Client: Here is my target, a bacterial PTS EIIB type-4 domain-containing protein: MNIVLFRIDDRCIHGQIIQGWKGLEYQHIVVINDEIAKDKMSKQLQLISVPDGITVYFYNTKEIPDMIRDQAQNTRRTIILVRNVEDALLVVQNGVKVDRLNLGVMSCNSSRTHVVNNAVYVSPEELELLKQIAGMGIRVEAQGVERDTAVKLF

My starting design is this 69-residue minibinder: LRRIDSPLVRSESDRRLFEEMVTRAFAKNGGYLTDKEIEKIVAYLARETGRRDAAGWERLVRELVEELQ

How does it sit?

Consultant: Two binder helices make the contacts. On helix 1, L17, E20, M21 and R24 gather around target M41, while M21, R24 and K28 cover target L45. On helix 2, E37, K40 and I41 surround target I48, and Y44 and E48 meet the target's own K40. All structures and effects here are computed rather than measured, with each effect resting on how a structure prediction model rates the interface.

Client: Binder E37 and K40 also hydrogen-bond to target S49 and the V50 backbone, respectively. With E to W at position 37 and K to I at position 40, does the binder hold on any differently?

Consultant: Yes, it is predicted to lose much of its hold. The mutant has no reliable placement. Losing those hydrogen bonds may matter, but I cannot separate the swaps.

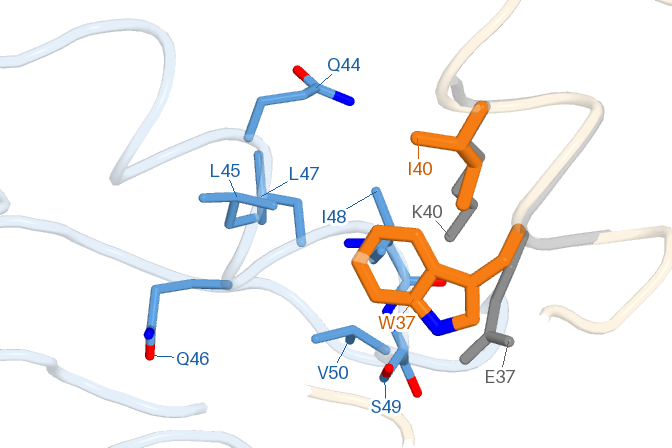
E to W at position 37 and K to I at position 40, overlaid on the earlier pose near target I48, S49 and V50, with old side chains gray, new ones orange and target residues blue. Only one of the repeated predictions is pictured each time, with dashes for its possible hydrogen bonds; the description keeps to bonds found in a majority of the models.

Client: Binder L17 touches target M41, and R24 touches target M41 and L45. Is weaker binding predicted for L to E at position 17 with R to F at position 24?

Consultant: Yes, weaker binding is predicted. The pose is uncertain; a charge beside the greasy methionine could hurt, though either swap may be responsible.

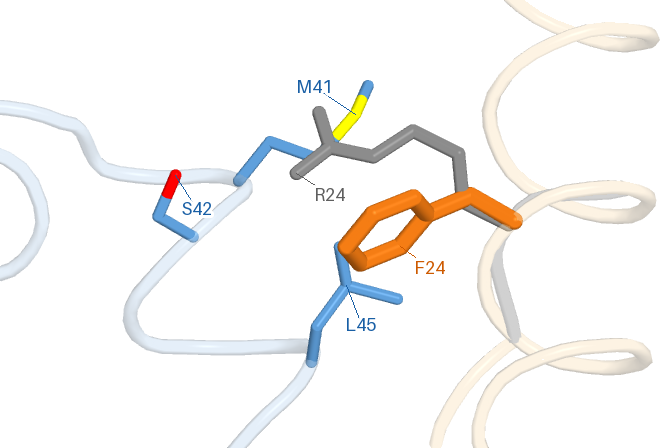
R to F at position 24, overlaid on the earlier pose near target M41, S42 and L45.

Client: Binder E20 rests against target M41. Is E to H at position 20 bad news?

Consultant: Yes, for predicted binding it is. There are no dependable contacts to read, but a ring may fit less easily than glutamate's flexible chain.

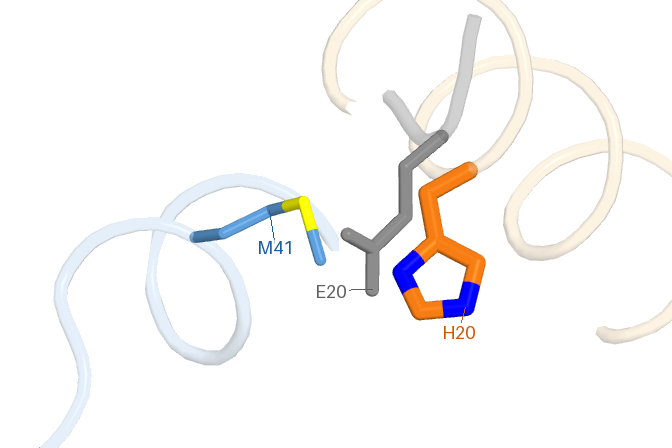
E to H at position 20, beside target M41.

Client: Binder A25 only grazes target L45 and I48, while L17 meets target M41. Is the target expected to be bound less tightly after L to F at position 17 and A to V at position 25?

Consultant: Yes, far less tightly in the prediction, with no settled pose. Both swaps add bulk, so crowding at either site is plausible.

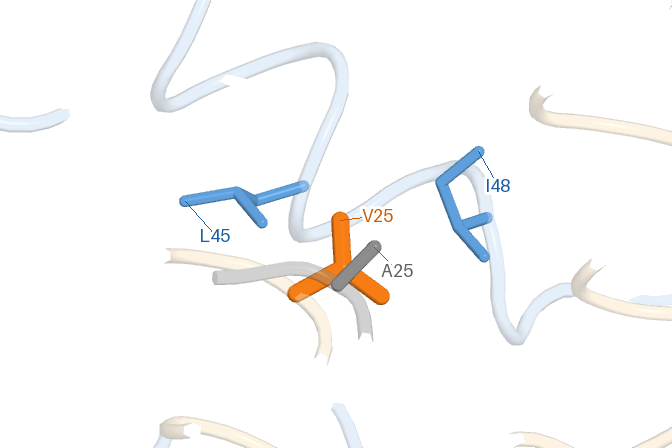
A to V at position 25, beside target L45 and I48.

Client: Good or bad for binding: E to F at position 20, replacing the glutamate against target M41?

Consultant: Very bad, as modelled. The placement is again unreliable, but alongside histidine, this suggests that rings suit the position poorly, even hydrophobic ones.

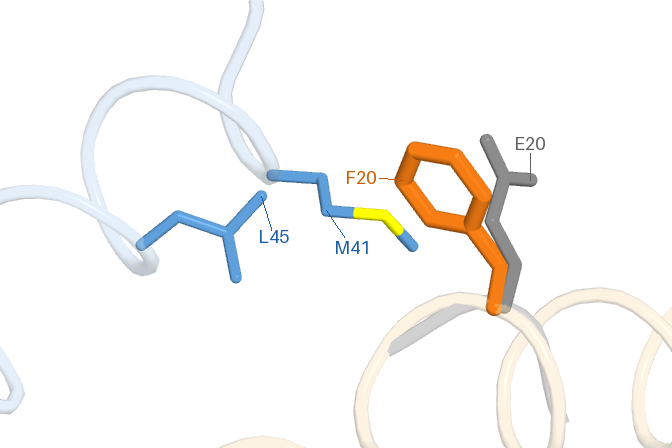
E to F at position 20, overlaid on the earlier pose near target M41 and L45.

Client: Binder K36 scarcely reaches target D52. Should I prioritize K to H at position 36?

Consultant: Yes, predicted binding rises sharply, and this mutant becomes the working design. H36 hydrogen-bonds to the target's V50 backbone, while binder K40 leaves that backbone for a salt bridge with target D52. This arrangement probably outweighs a hydrogen bond lost between binder N29 and target S49.

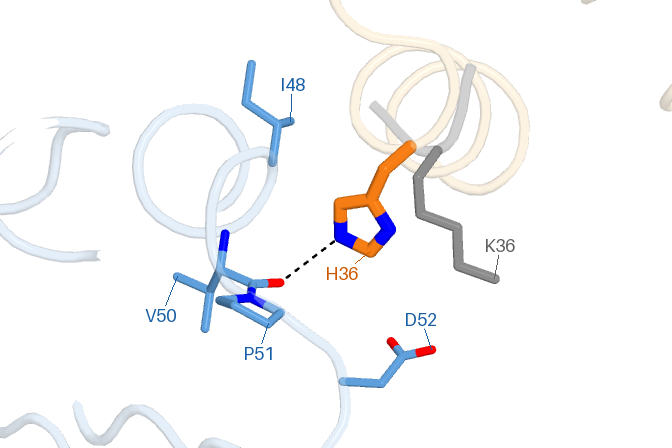
K to H at position 36, near target V50, P51 and D52.

Client: Binder R24 lies across target M41 and L45. Does R to F at position 24 alone change the working design's hold?

Consultant: Yes, the modelled hold loosens. F24 keeps target L45 but loses M41, perhaps because a rigid ring cannot follow the surface as arginine does.

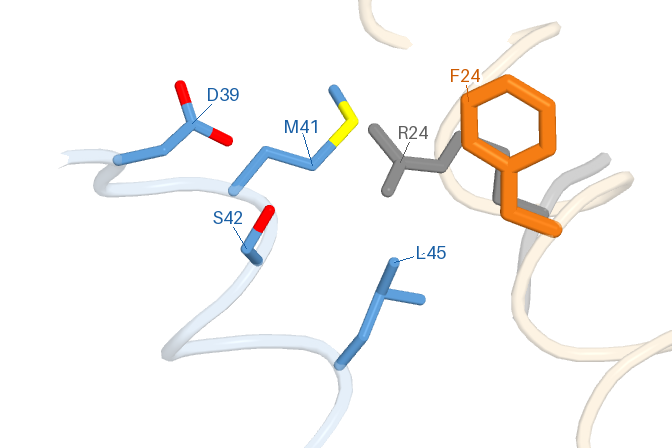
R to F at position 24, near target M41, S42 and L45.

Client: Binder K28 touches target L45 and hydrogen-bonds to the target's I13 backbone. Would weaker binding be expected from K to L at position 28?

Consultant: No, better binding is expected, so the swap joins the working design. L28 gives up that bond but nestles against target R11 and L45, its backbone bonding to R11. Binder N29 gains hydrogen bonds to target S49 and the G15 backbone. Leucine's compact hydrocarbon probably seats this end of the helix better.

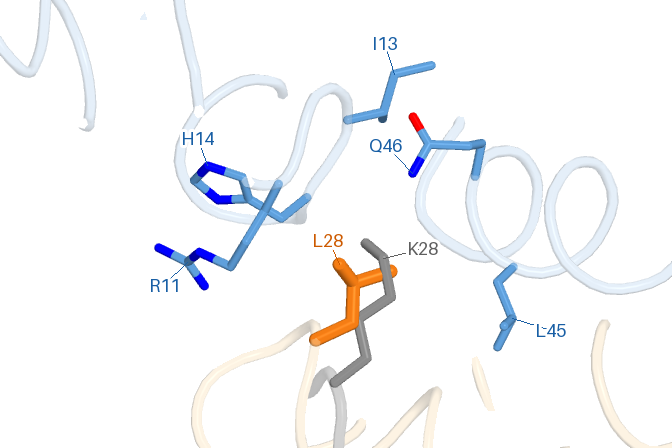
K to L at position 28, near target R11, I13 and L45.

Client: Binder E37 lies against target I48 and S49, hydrogen-bonding to the serine. Is E to V at position 37 bad news?

Consultant: Yes, predicted binding falls steeply. V37 reaches only target I48, and binder N29 loses its bond to target G15. Valine is probably too short and nonpolar to replace glutamate.

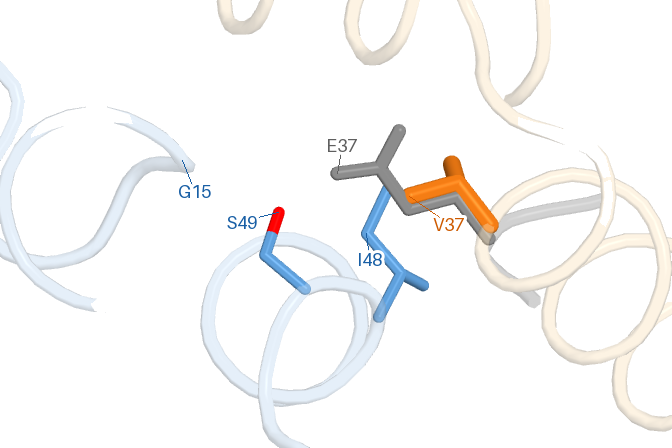
E to V at position 37, near target G15, I48 and S49.

Client: Binder N29 bonds to target G15 and S49, and H36 to target V50. Is the target expected to be bound less tightly after N to E at position 29 and H to K at position 36?

Consultant: No, more tightly by prediction, and both swaps enter the working design. E29 keeps the G15 backbone bond and leans on target H14, as binder L28 now does too. K36 has no stable contact, and binder E37 loses its hydrogen bond to target S49. Binder K40 trades its salt bridge for bonds to the target backbone at L47 and V50. The new contacts may explain the gain, but neither swap earns sole credit.

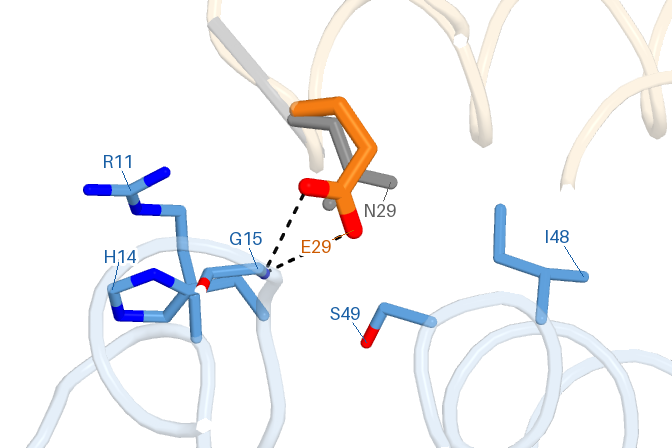
N to E at position 29, near target H14, G15 and S49.

Client: Binder E37 still touches target I48 and S49. Good or bad: E to Y at position 37?

Consultant: Very bad for computed binding. Y37 retains only target I48, binder K40 loses its bond to target L47, and helix 1's contacts shift. The large ring may disturb how both helices sit.

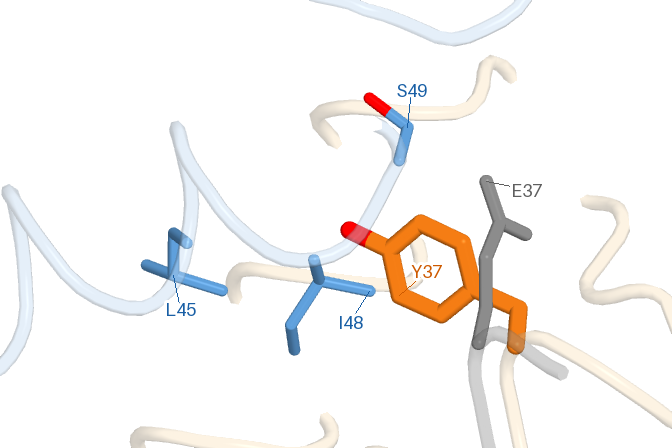
E to Y at position 37, near target L45, I48 and S49.

Client: Binder A25 just brushes target L45 and I48. Should I prioritize A to I at position 25?

Consultant: No, predicted binding drops greatly. I25 presses against both residues, but binder Y44 loses target K40 and M41, and binder K40 loses its bond to target L47. The extra bulk may wedge helix 2 away, so more local contact need not improve the whole interface.

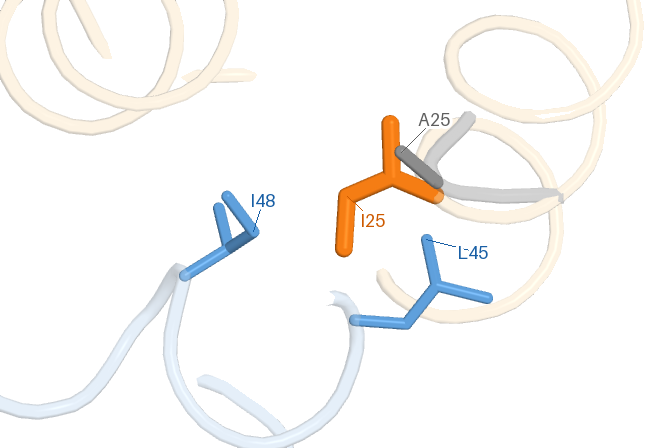
A to I at position 25, beside target L45 and I48.

Client: Binder E20 meets target M41, and E29 meets target H14 and G15. With E to P at position 20 and E to S at position 29, is the hold any different?

Consultant: Yes, it is modelled as far weaker. Neither new residue keeps a lasting contact, and binder L17 and L28 lose contacts too. Proline may distort the helix, while serine may lack reach.

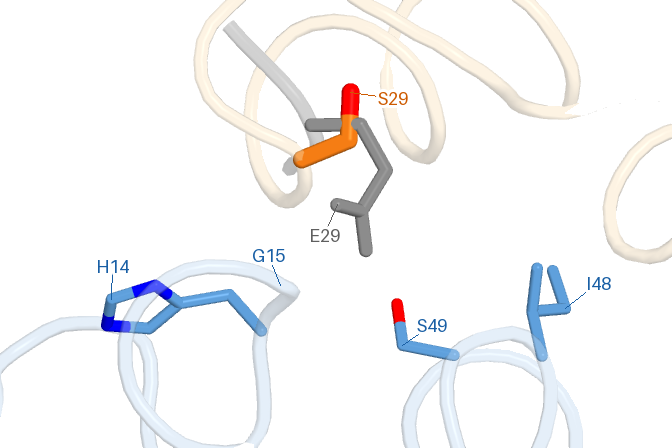
E to S at position 29, near target H14 and G15.

Client: Binder S13 has no consistent target contact. Is weaker binding expected from S to A at position 13?

Consultant: No, comparable binding is expected, and the working design keeps serine. Alanine also stays clear of the target, which probably explains it.

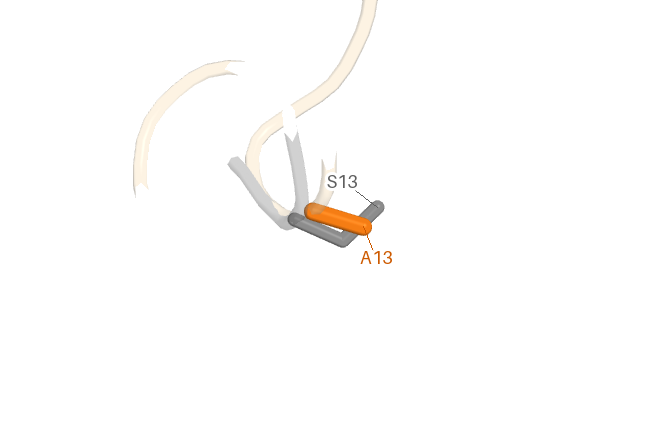
S to A at position 13, with no target residue close enough to draw.

Client: Is E to K at position 20, reversing the charge against target M41, bad news?

Consultant: It is predicted to be neither good nor bad, so E20 stays. K20 still touches M41, although binder Y44 loses target K40. A long, flexible chain seems to matter more here than the sign of its charge.

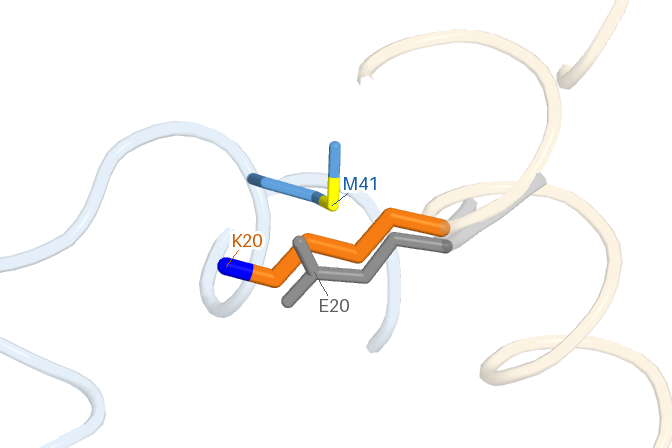
E to K at position 20, beside target M41.

Client: Binder L17 touches target M41, and E37 touches target I48 and S49. Will predicted binding be less tight after L to V at position 17 and E to L at position 37?

Consultant: Yes, much less tight, as computed. Both replacements keep those contacts, yet binder K40 loses its bond to target L47, and binder Y44 loses target K40 and M41. Helix 2 may shift, but the contacts do not reveal which swap is responsible.

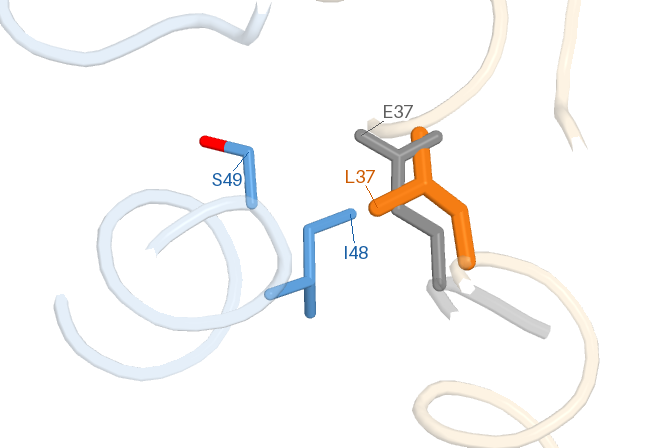
E to L at position 37, beside target I48 and S49.

Client: Binder A27 has no regular partner on the target. Good or bad: A to E at position 27?

Consultant: Neither, in the prediction, so alanine stays. Binder Y44 slips off target K40, but E27 finds no partner either, presumably leaving its charge little to affect.

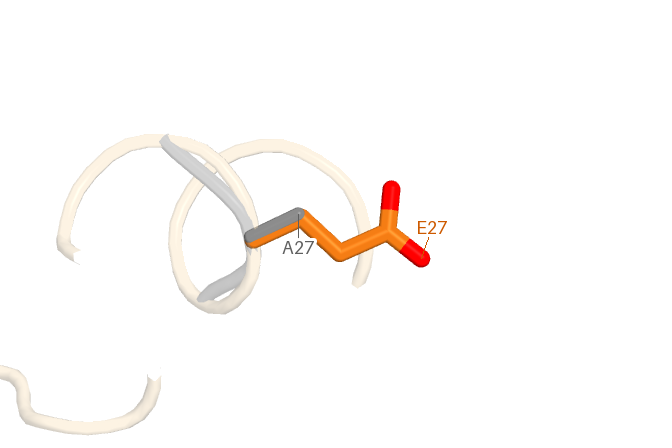
A to E at position 27, with no target residue close enough to draw.

Client: Binder E29 leans on target H14 and bonds to the G15 backbone. Should I prioritize E to S at position 29 alone?

Consultant: No, predicted binding falls. S29 loses both contacts, probably through lack of reach, and binder L28 loses target H14. Binder E37 regains its bond to target S49, apparently without compensating. The loss is smaller than when proline at position 20 accompanies this swap, suggesting that proline does harm of its own.

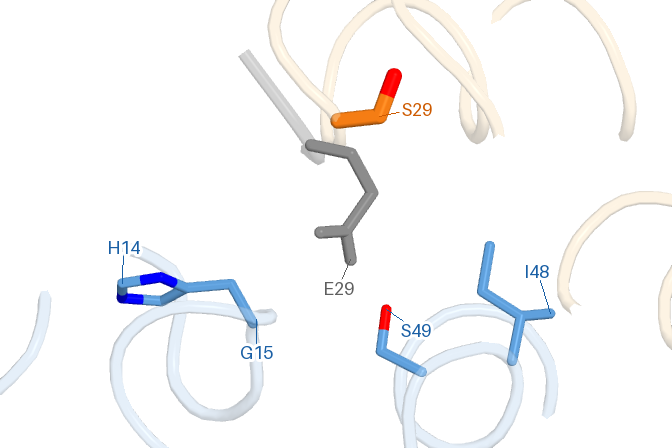
E to S at position 29, near target H14, G15 and S49.

Client: Binder R24 hydrogen-bonds to target S42 and touches L45, while binder L28 touches target R11, H14 and L45. Do R to I at position 24 and L to M at position 28 change the hold?

Consultant: Yes, the predicted hold weakens. Both still touch target L45, but isoleucine's side chain cannot hydrogen-bond to S42. M28 keeps the backbone bond to target R11 while losing the packing against R11 and H14. Either loss could contribute.

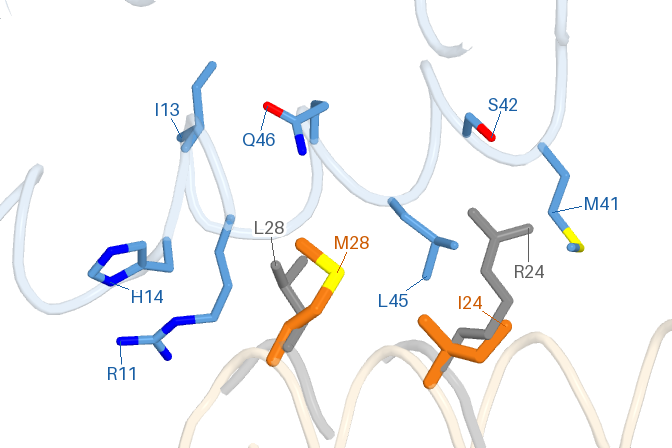
R to I at position 24 and L to M at position 28, near target R11, H14, S42 and L45.

Client: Which design comes out best?

Consultant: The working design with K to L at position 28 and N to E at position 29, and with position 36 back at lysine. It has a confidently modelled interface and is predicted to bind far better than the start. Its sequence is: LRRIDSPLVRSESDRRLFEEMVTRAFALEGGYLTDKEIEKIVAYLARETGRRDAAGWERLVRELVEELQ

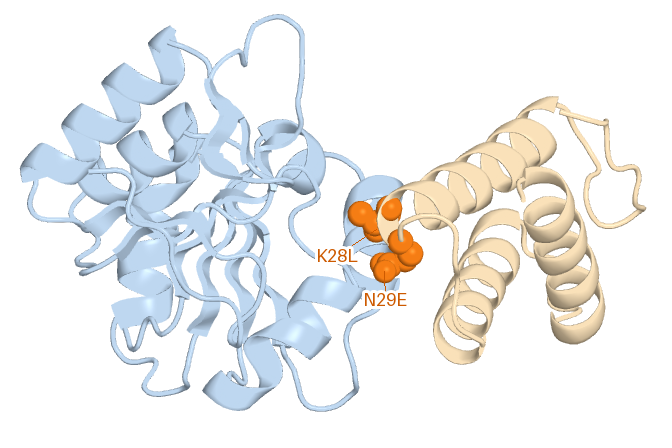
The whole final complex, with the target pale blue, the binder pale orange and the changed binder side chains, L28 and E29, as orange spheres.

Client: What does this target want from a binder?

Consultant: The predictions favor covering target M41, L45 and I48 with hydrophobic side chains and the carbon stems of long charged ones. Binder L17, M21, I41 and Y44 supply the former, and E20, R24, E37 and K40 the latter. Against the target loop carrying R11, H14 and G15, they favor leucine at binder position 28 and glutamate's reach at 29. Polar links complete the interface: binder R24 to target S42, binder K40 to the target backbone, binder R47 to target Q44, and binder E48 to target K40.

On the binder, they favor keeping position 25 small, position 20 long and flexible with either charge, and position 37 as glutamate, since every mutant replacing it fares far worse. Positions 13 and 27 tolerate the swaps tried. The things to avoid are rings or proline at 20, phenylalanine at 24, branched bulk at 25, serine at 29, and hydrophobic or aromatic side chains at 37.